User: The target is a cytochrome c domain-containing protein: MASANAAPGPLQEAINHGKHMFIHDTFGGDGATCETCHRAAGMGPTIVHGHRFPSLANAAAIFPRYNPRAHKVITLEDQIRGCIARGLKGKPPAPGSMAMSSMVAYLTSLSQGKPIDMGGKPK

The starting minibinder is: NIKIFTRKIAAFNGGEMMSKKELKKQVKKFKKNVKAEYSKKEQKEAEKDMKEKIKEYKKAAKQ

The two are predicted to dock like this:
């Protein structure tokens, strides 16, 4: 699939697709997208109508994280699915799907150069 | 050709697997972070489940 300019590899294609979904996809929900709250393509933090939304720049660096409500360690993929379902009132992509992998790839790209801090806090 | 293992663990830079030494250091960090935030019961639960996730990760990496 040499669909992009200099024929970026499958990882870069997934990152590009994930960015597009982050900005534009409502996942069949209430009309919001991920960027509605996490502005600047997730590189915040941002303030939207007086509410502060944390930066996602370290999101991939702090997973896997413990979720006491689920009684287990969750992955970044699990967190994305939860935010889409609850935050956007949308239908998250299936686990392991190309759409889900693309969202993970995008958020991971935002964390390049950040120190890995498993189980840490969002900024 | 995507590196399949990067899709299962999100804690990395550049999409490569963590070395065993670095993984050990990060598991210690995980334990510290959980101890600072959660009760002893929740700490034990989190540590138990993280061990299971690490086993799965190592299995996938051997292939």
């Amino acid at each position: 699939m040499a669909s992009a300019n200099a024929a970026p590899g499958p990882l870069q294609e997934a990152i590009n697709h994930g960015k597009h979904m982050f900005i534009h996809d409502t996942f069949g929900g209430d009309g919001a997208t991920c960027e509605t709250c996490h502005r600047a393509a997730g590189m915040g933090p941002t303030i939207v109508h007086g509410h502060r939304f944390p930066s996602l720049a370290n999101a991939a660096a702090i997973f896997p994280r413990y979720n006491p409500r689920a009684h287990k360690v969750i992955t970044l993929e699990d967190q994305i699915r939860g935010c889409i379902a609850r935050g956007l009132k949308g239908k998250p992509p299936a686990p392991g799907s190309m759409a889900m992998s693309s969202m993970v790839a995008y958020l991971t790209s935002l964390s390049q150069g950040k120190p890995i801090d498993m189980g840490g806090k969002p900024k | 050709n995507i590196k399949i293992f990067t899709r299962k663990i999100a804690a990395f830079n550049g999409g490569e697997m963590m070395s065993k030494k670095e993984l050990k250091k990060q598991v210690k960090k995980f334990k510290k972070n959980v101890k600072a935030e959660y009760s002893k019961k929740e700490q034990k639960e989190a540590e138990k489940d993280m061990k299971e996730k690490i086993k799965e990760y190592k299995k996938a990496a051997k292939q």

Every structure and binding change here is computed, not measured.

Sort the binder mutant with I to F at position 2, N to D at 33 and V to K at 34: stronger, weaker or unchanged?

Expert: Much weaker, by prediction. In the parent, I2 rests on target P10 and L11, V34 grazes Y66, and N33 hydrogen-bonds to D117 and the M118 backbone. Aspartate might repel D117, but the mutant has no reliable pose to check.

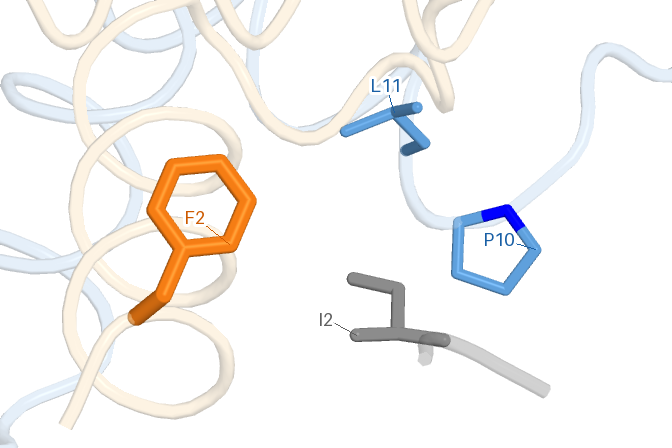
Position 2, I to F, overlaid on the parent's pose near target P10 and L11, with old side chains gray, new orange and target residues blue. Dashes in these pictures mark polar contacts in a single prediction; the text follows the consensus of the predictions, so the two can differ.

User: Gain, loss or no change from N to D at position 1 and E to K at 52?

Expert: No predicted change, so the parent stays. The pose shifts and a faint touch on target P10 disappears, but neither position holds a steady contact.

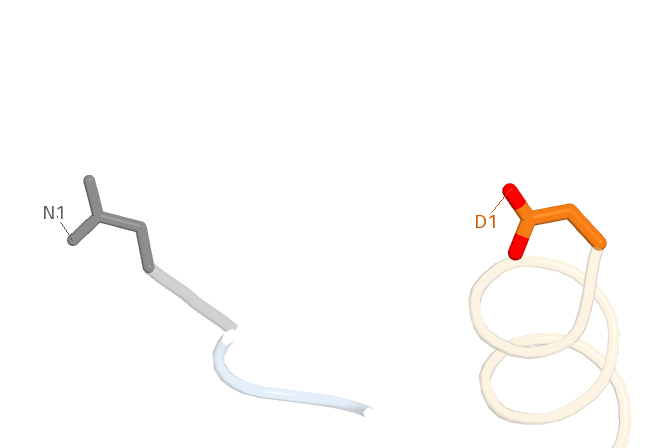
Position 1, N to D, with the parent overlaid on the new pose.

User: Up, down or flat after A to G at position 10 and Y to I at 38?

Expert: Predicted binding is down. The parent's A10 sits against target A60, and its Y38 against Y66 and P68. Glycine may loosen helix 1 and isoleucine lacks a ring, though the mutant's pose is too uncertain to say.

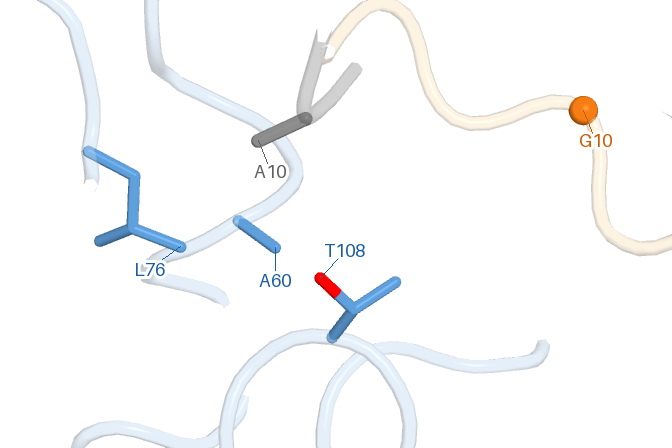
Position 10, A to G, overlaid on the parent's pose near target A60, L76 and T108.

User: Do A to Q at position 10, F to I at 12 and E to I at 45 damage binding?

Expert: They don't; modelled binding is stable, and the parent stays. In a shifted pose, binder Q10 leaves target A60, while I12 packs on A60 and I116. Binder I45 still touches H71 but cannot keep glutamate's hydrogen bonds to it and Y66. These changes may cancel.

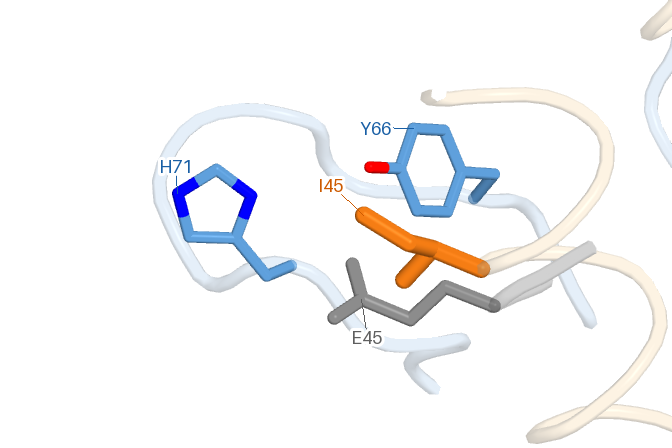
Position 45, E to I, beside target Y66 and H71.

User: Is Q to R at position 26 with D to N at 49 stronger, weaker or unchanged?

Expert: Unchanged in the prediction, so neither is kept. Binder R26 still lies against target I116 and M118 but loses the hydrogen bonds to their backbone. Binder N49 switches its backbone partner from V73 to H71. New helix 1 packing may compensate.

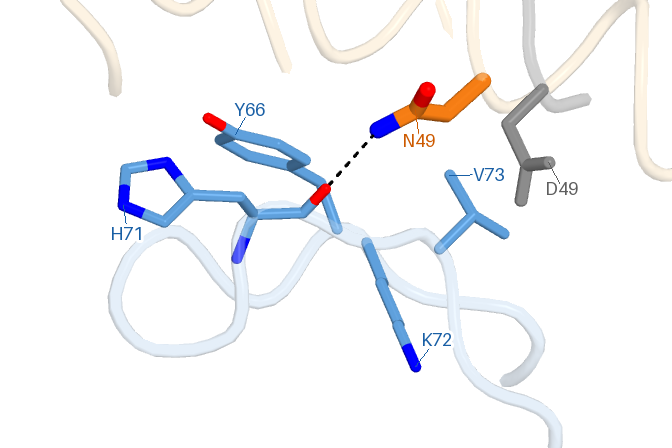
Position 49, D to N, beside target H71, K72 and V73.

User: Gain, loss or no change from F to Y at position 12 and E to W at 45?

Expert: A predicted loss. The pose moves, and binder Y12, like the phenylalanine, only skims the target. Binder W45 gives up the hydrogen bonds to target Y66 and H71 and hardly packs in return, so the added bulk seems to buy little.

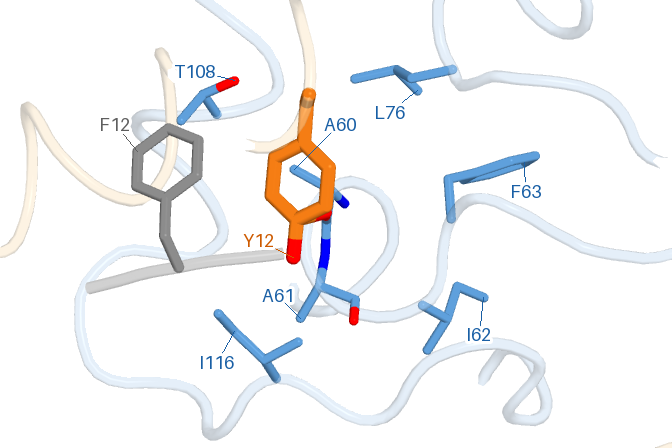
Position 12, F to Y, near target A60, F63 and I116, with the parent overlaid on the new pose.

User: Up, down or flat after K to N at position 8, E to Q at 22 and E to Q at 37?

Expert: Up, as modelled, making this the parent. Binder Q37 keeps its contact with target K121 and adds hydrogen bonds to R65 and the G119 backbone, plausibly because an amide both donates and accepts. Binder N8 now brushes F63, P64 and L76, while Q22 stays clear. The pose shifts, bringing helix 1 against E77, P64 and A60. No single mutation can take the credit.

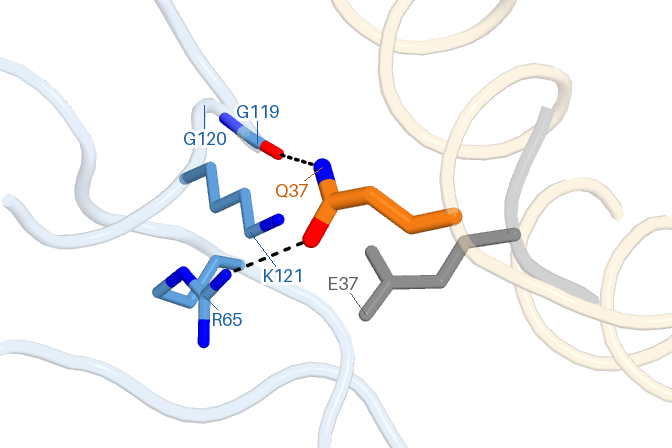
Position 37, E to Q, beside target R65, G119 and K121.

User: Does F to Q at position 12 damage binding?

Expert: It doesn't; predicted binding improves, and this becomes the parent. The ring packed on target A60, A61, S111 and I116. Glutamine keeps I116 and hydrogen-bonds to the backbone of A60 and F63, while binder N8 settles in and bonds to the L76 backbone. This hydrophobic-looking patch apparently rewards polar partners for its main chain.

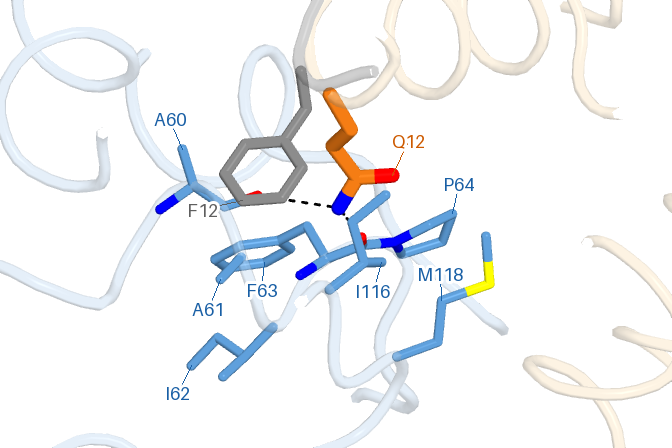
Position 12, F to Q, beside target A60, F63 and I116.

User: Sort I to L at position 4, I to P at 9 and K to W at 53: stronger, weaker or unchanged?

Expert: Predicted weaker. Binder position 4 loses target T75, E77 and P95, position 9 loses P64 and M118, and W53 moves from V73 to P64. The pose shifts, and binder R7's salt bridge to E77 breaks. Proline may be distorting helix 1.

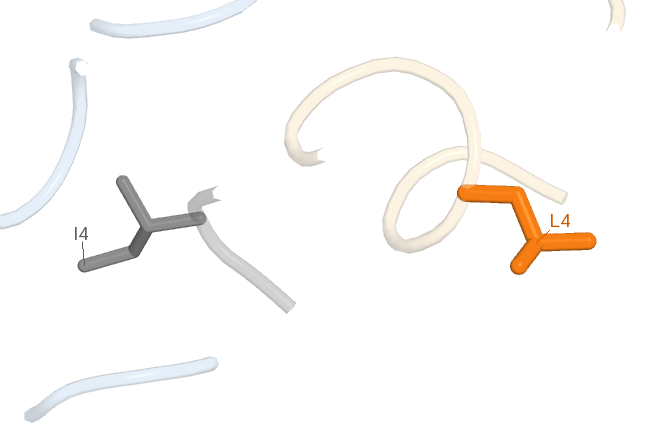
Position 4, I to L, with the parent overlaid on the new pose.

User: Gain, loss or no change from I to V at position 9, K to V at 29 and Y to F at 38?

Expert: A computed loss. The shorter binder V9 keeps target P64 but misses M118, and V29 trades a hydrogen bond to the I116 backbone for packing on D117. Binder F38 still packs but has no hydroxyl for the Y66 backbone. Binder N8 also loses contacts, so several causes are possible.

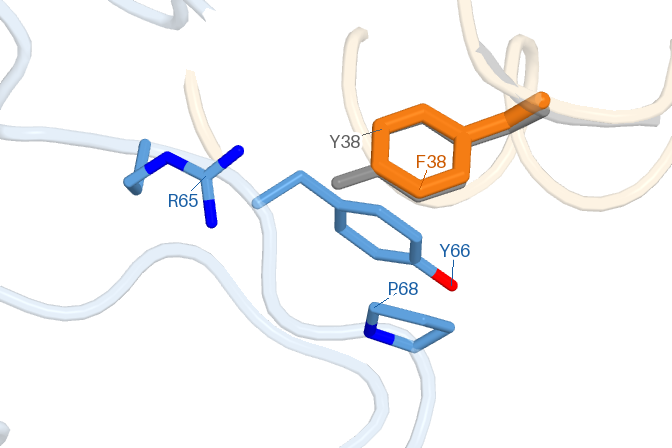
Position 38, Y to F, beside target Y66 and P68.

User: Up, down or flat after E to D at position 42?

Expert: Down, in the prediction. The shorter acid still packs on target Y66 and even adds a hydrogen bond to it, so the contacts don't explain the drop.

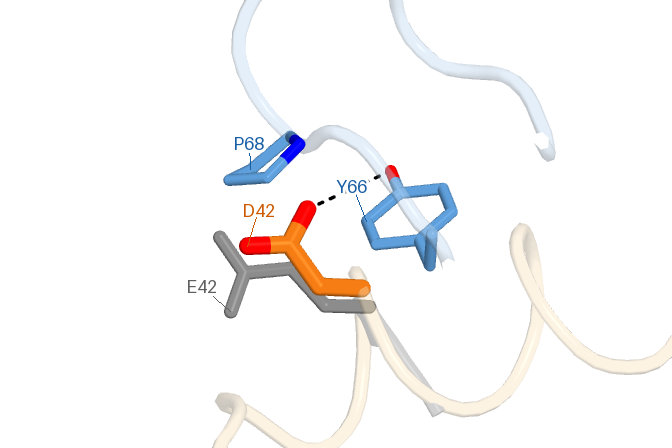
Position 42, E to D, beside target Y66 and P68.

User: Does R to K at position 7 damage binding?

Expert: It does; modelled binding suffers. Arginine forms a salt bridge with target E77, whereas lysine finds no lasting partner. Charge alone seems insufficient without arginine's reach and broad guanidinium group.

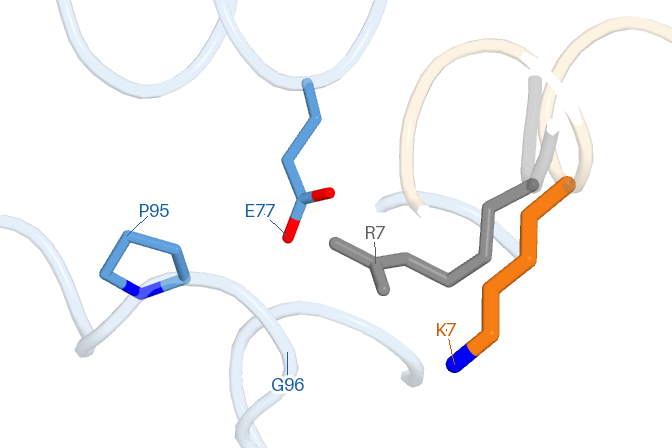
Position 7, R to K, near target E77 and P95.

User: Is N to S at position 1 with T to I at 6 stronger, weaker or unchanged?

Expert: Predicted stronger, and both join the parent. Neither position steadily touches the target before or after, so contacts offer no explanation. A steadier helix 1 is only a guess.

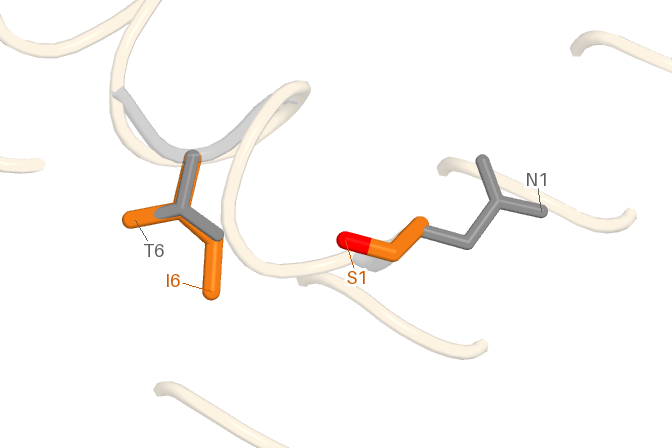
Position 1, N to S, and position 6, T to I.

User: Gain, loss or no change from Q to N at position 12?

Expert: No computed change, and glutamine stays. The shorter amide misses the target's A60 backbone but keeps the F63 hydrogen bond and I116 packing, which appear to be enough.

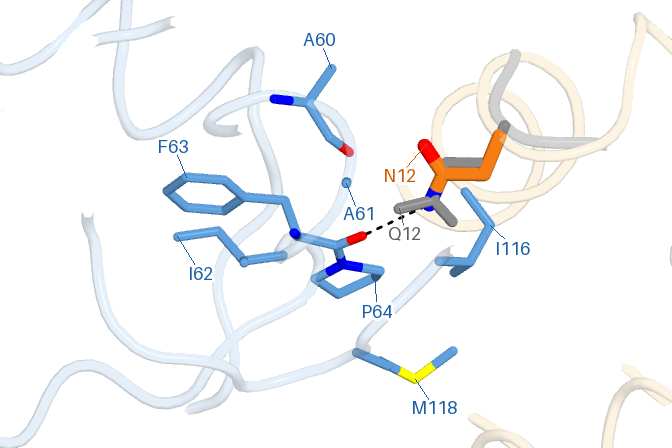
Position 12, Q to N, beside target A60, F63 and I116.

User: Up, down or flat after F to M at position 5, Q to H at 12 and F to Q at 30?

Expert: Sharply down, by prediction, with no trustworthy pose. The parent's F5 covers target P64, its Q12 bonds to the target backbone, and its F30 spans R65, V73, M118 and G119. Replacing both phenylalanines probably removes much nonpolar packing, though histidine may contribute.

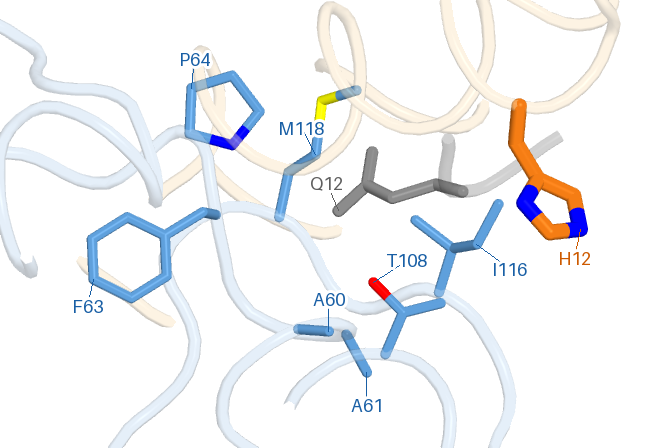
Position 12, Q to H, overlaid on the parent's pose near target A60, F63 and I116.

User: Do R to V at position 7 and K to R at 29 damage binding?

Expert: They do; predicted binding suffers. Binder R29 swaps the bond to the target's I116 backbone for a salt bridge with D117. Binder V7 loses the E77 bridge and N8 loses packing. As with lysine, the missing R7 is a likely cause.

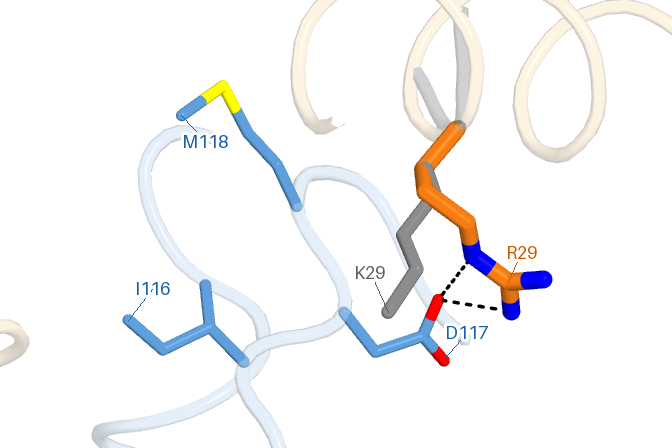
Position 29, K to R, beside target I116 and D117.

User: Sort I to Y at position 4, E to R at 42 and M to F at 50: stronger, weaker or unchanged?

Expert: Unchanged as modelled, so the parent stays. Binder Y4 moves from target T75 and E77 to P95, R42 adds P68 to Y66, and F50 adds M118 to V73, while F30 loses R65. Together, these larger side chains seem tolerated.

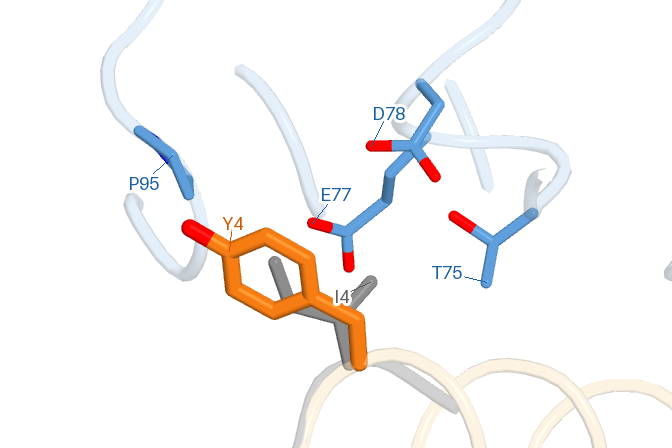
Position 4, I to Y, near target T75, E77 and P95.

User: Gain, loss or no change from F to I at position 30 and Y to H at 38?

Expert: A large predicted loss. Binder I30 keeps only target M118, giving up R65, V73 and G119. Binder H38 still packs but loses the Y66 backbone bond, and binder M18 and Q26 also lose contacts. Isoleucine probably cannot fill the ring's space, though the two mutations aren't separated.

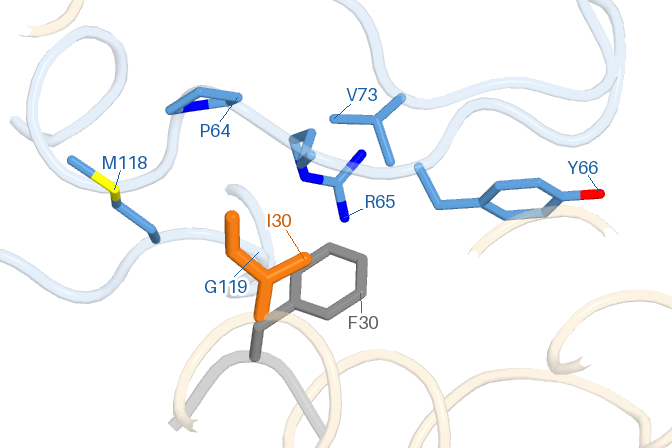
Position 30, F to I, near target R65, V73, M118 and G119.

User: Which design is best, and what does this target want?

Expert: The current parent, carrying S1, I6, N8, Q12, Q22 and Q37, is predicted to bind far better than the start: SIKIFIRNIAAQNGGEMMSKKQLKKQVKKFKKNVKAQYSKKEQKEAEKDMKEKIKEYKKAAKQ

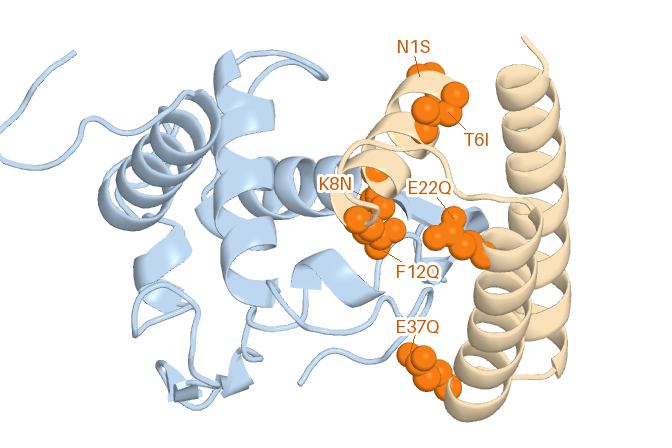
The final complex, target pale blue and binder pale orange, with changed side chains as orange spheres.

The predictions favor nonpolar packing surrounded by hydrogen bonds to the target's backbone. On helix 1, they favor arginine at 7 for target E77 and an amide at 12 for the F63 backbone, with N8 bonding to L76 and F5 and I9 covering P64 and M118. On helix 2, binder F30 lies between target V73 and M118, while polar Q26, K29, N33 and Q37 follow the loop from I116 to K121. Binder Y38, E42 and E45 gather around target Y66.

They disfavor lysine at 7, aspartate at 42 and a return to phenylalanine at 12. Replacing F30 or Y38, or putting proline or glycine in helix 1, also looks risky, although those mutations only appear alongside others.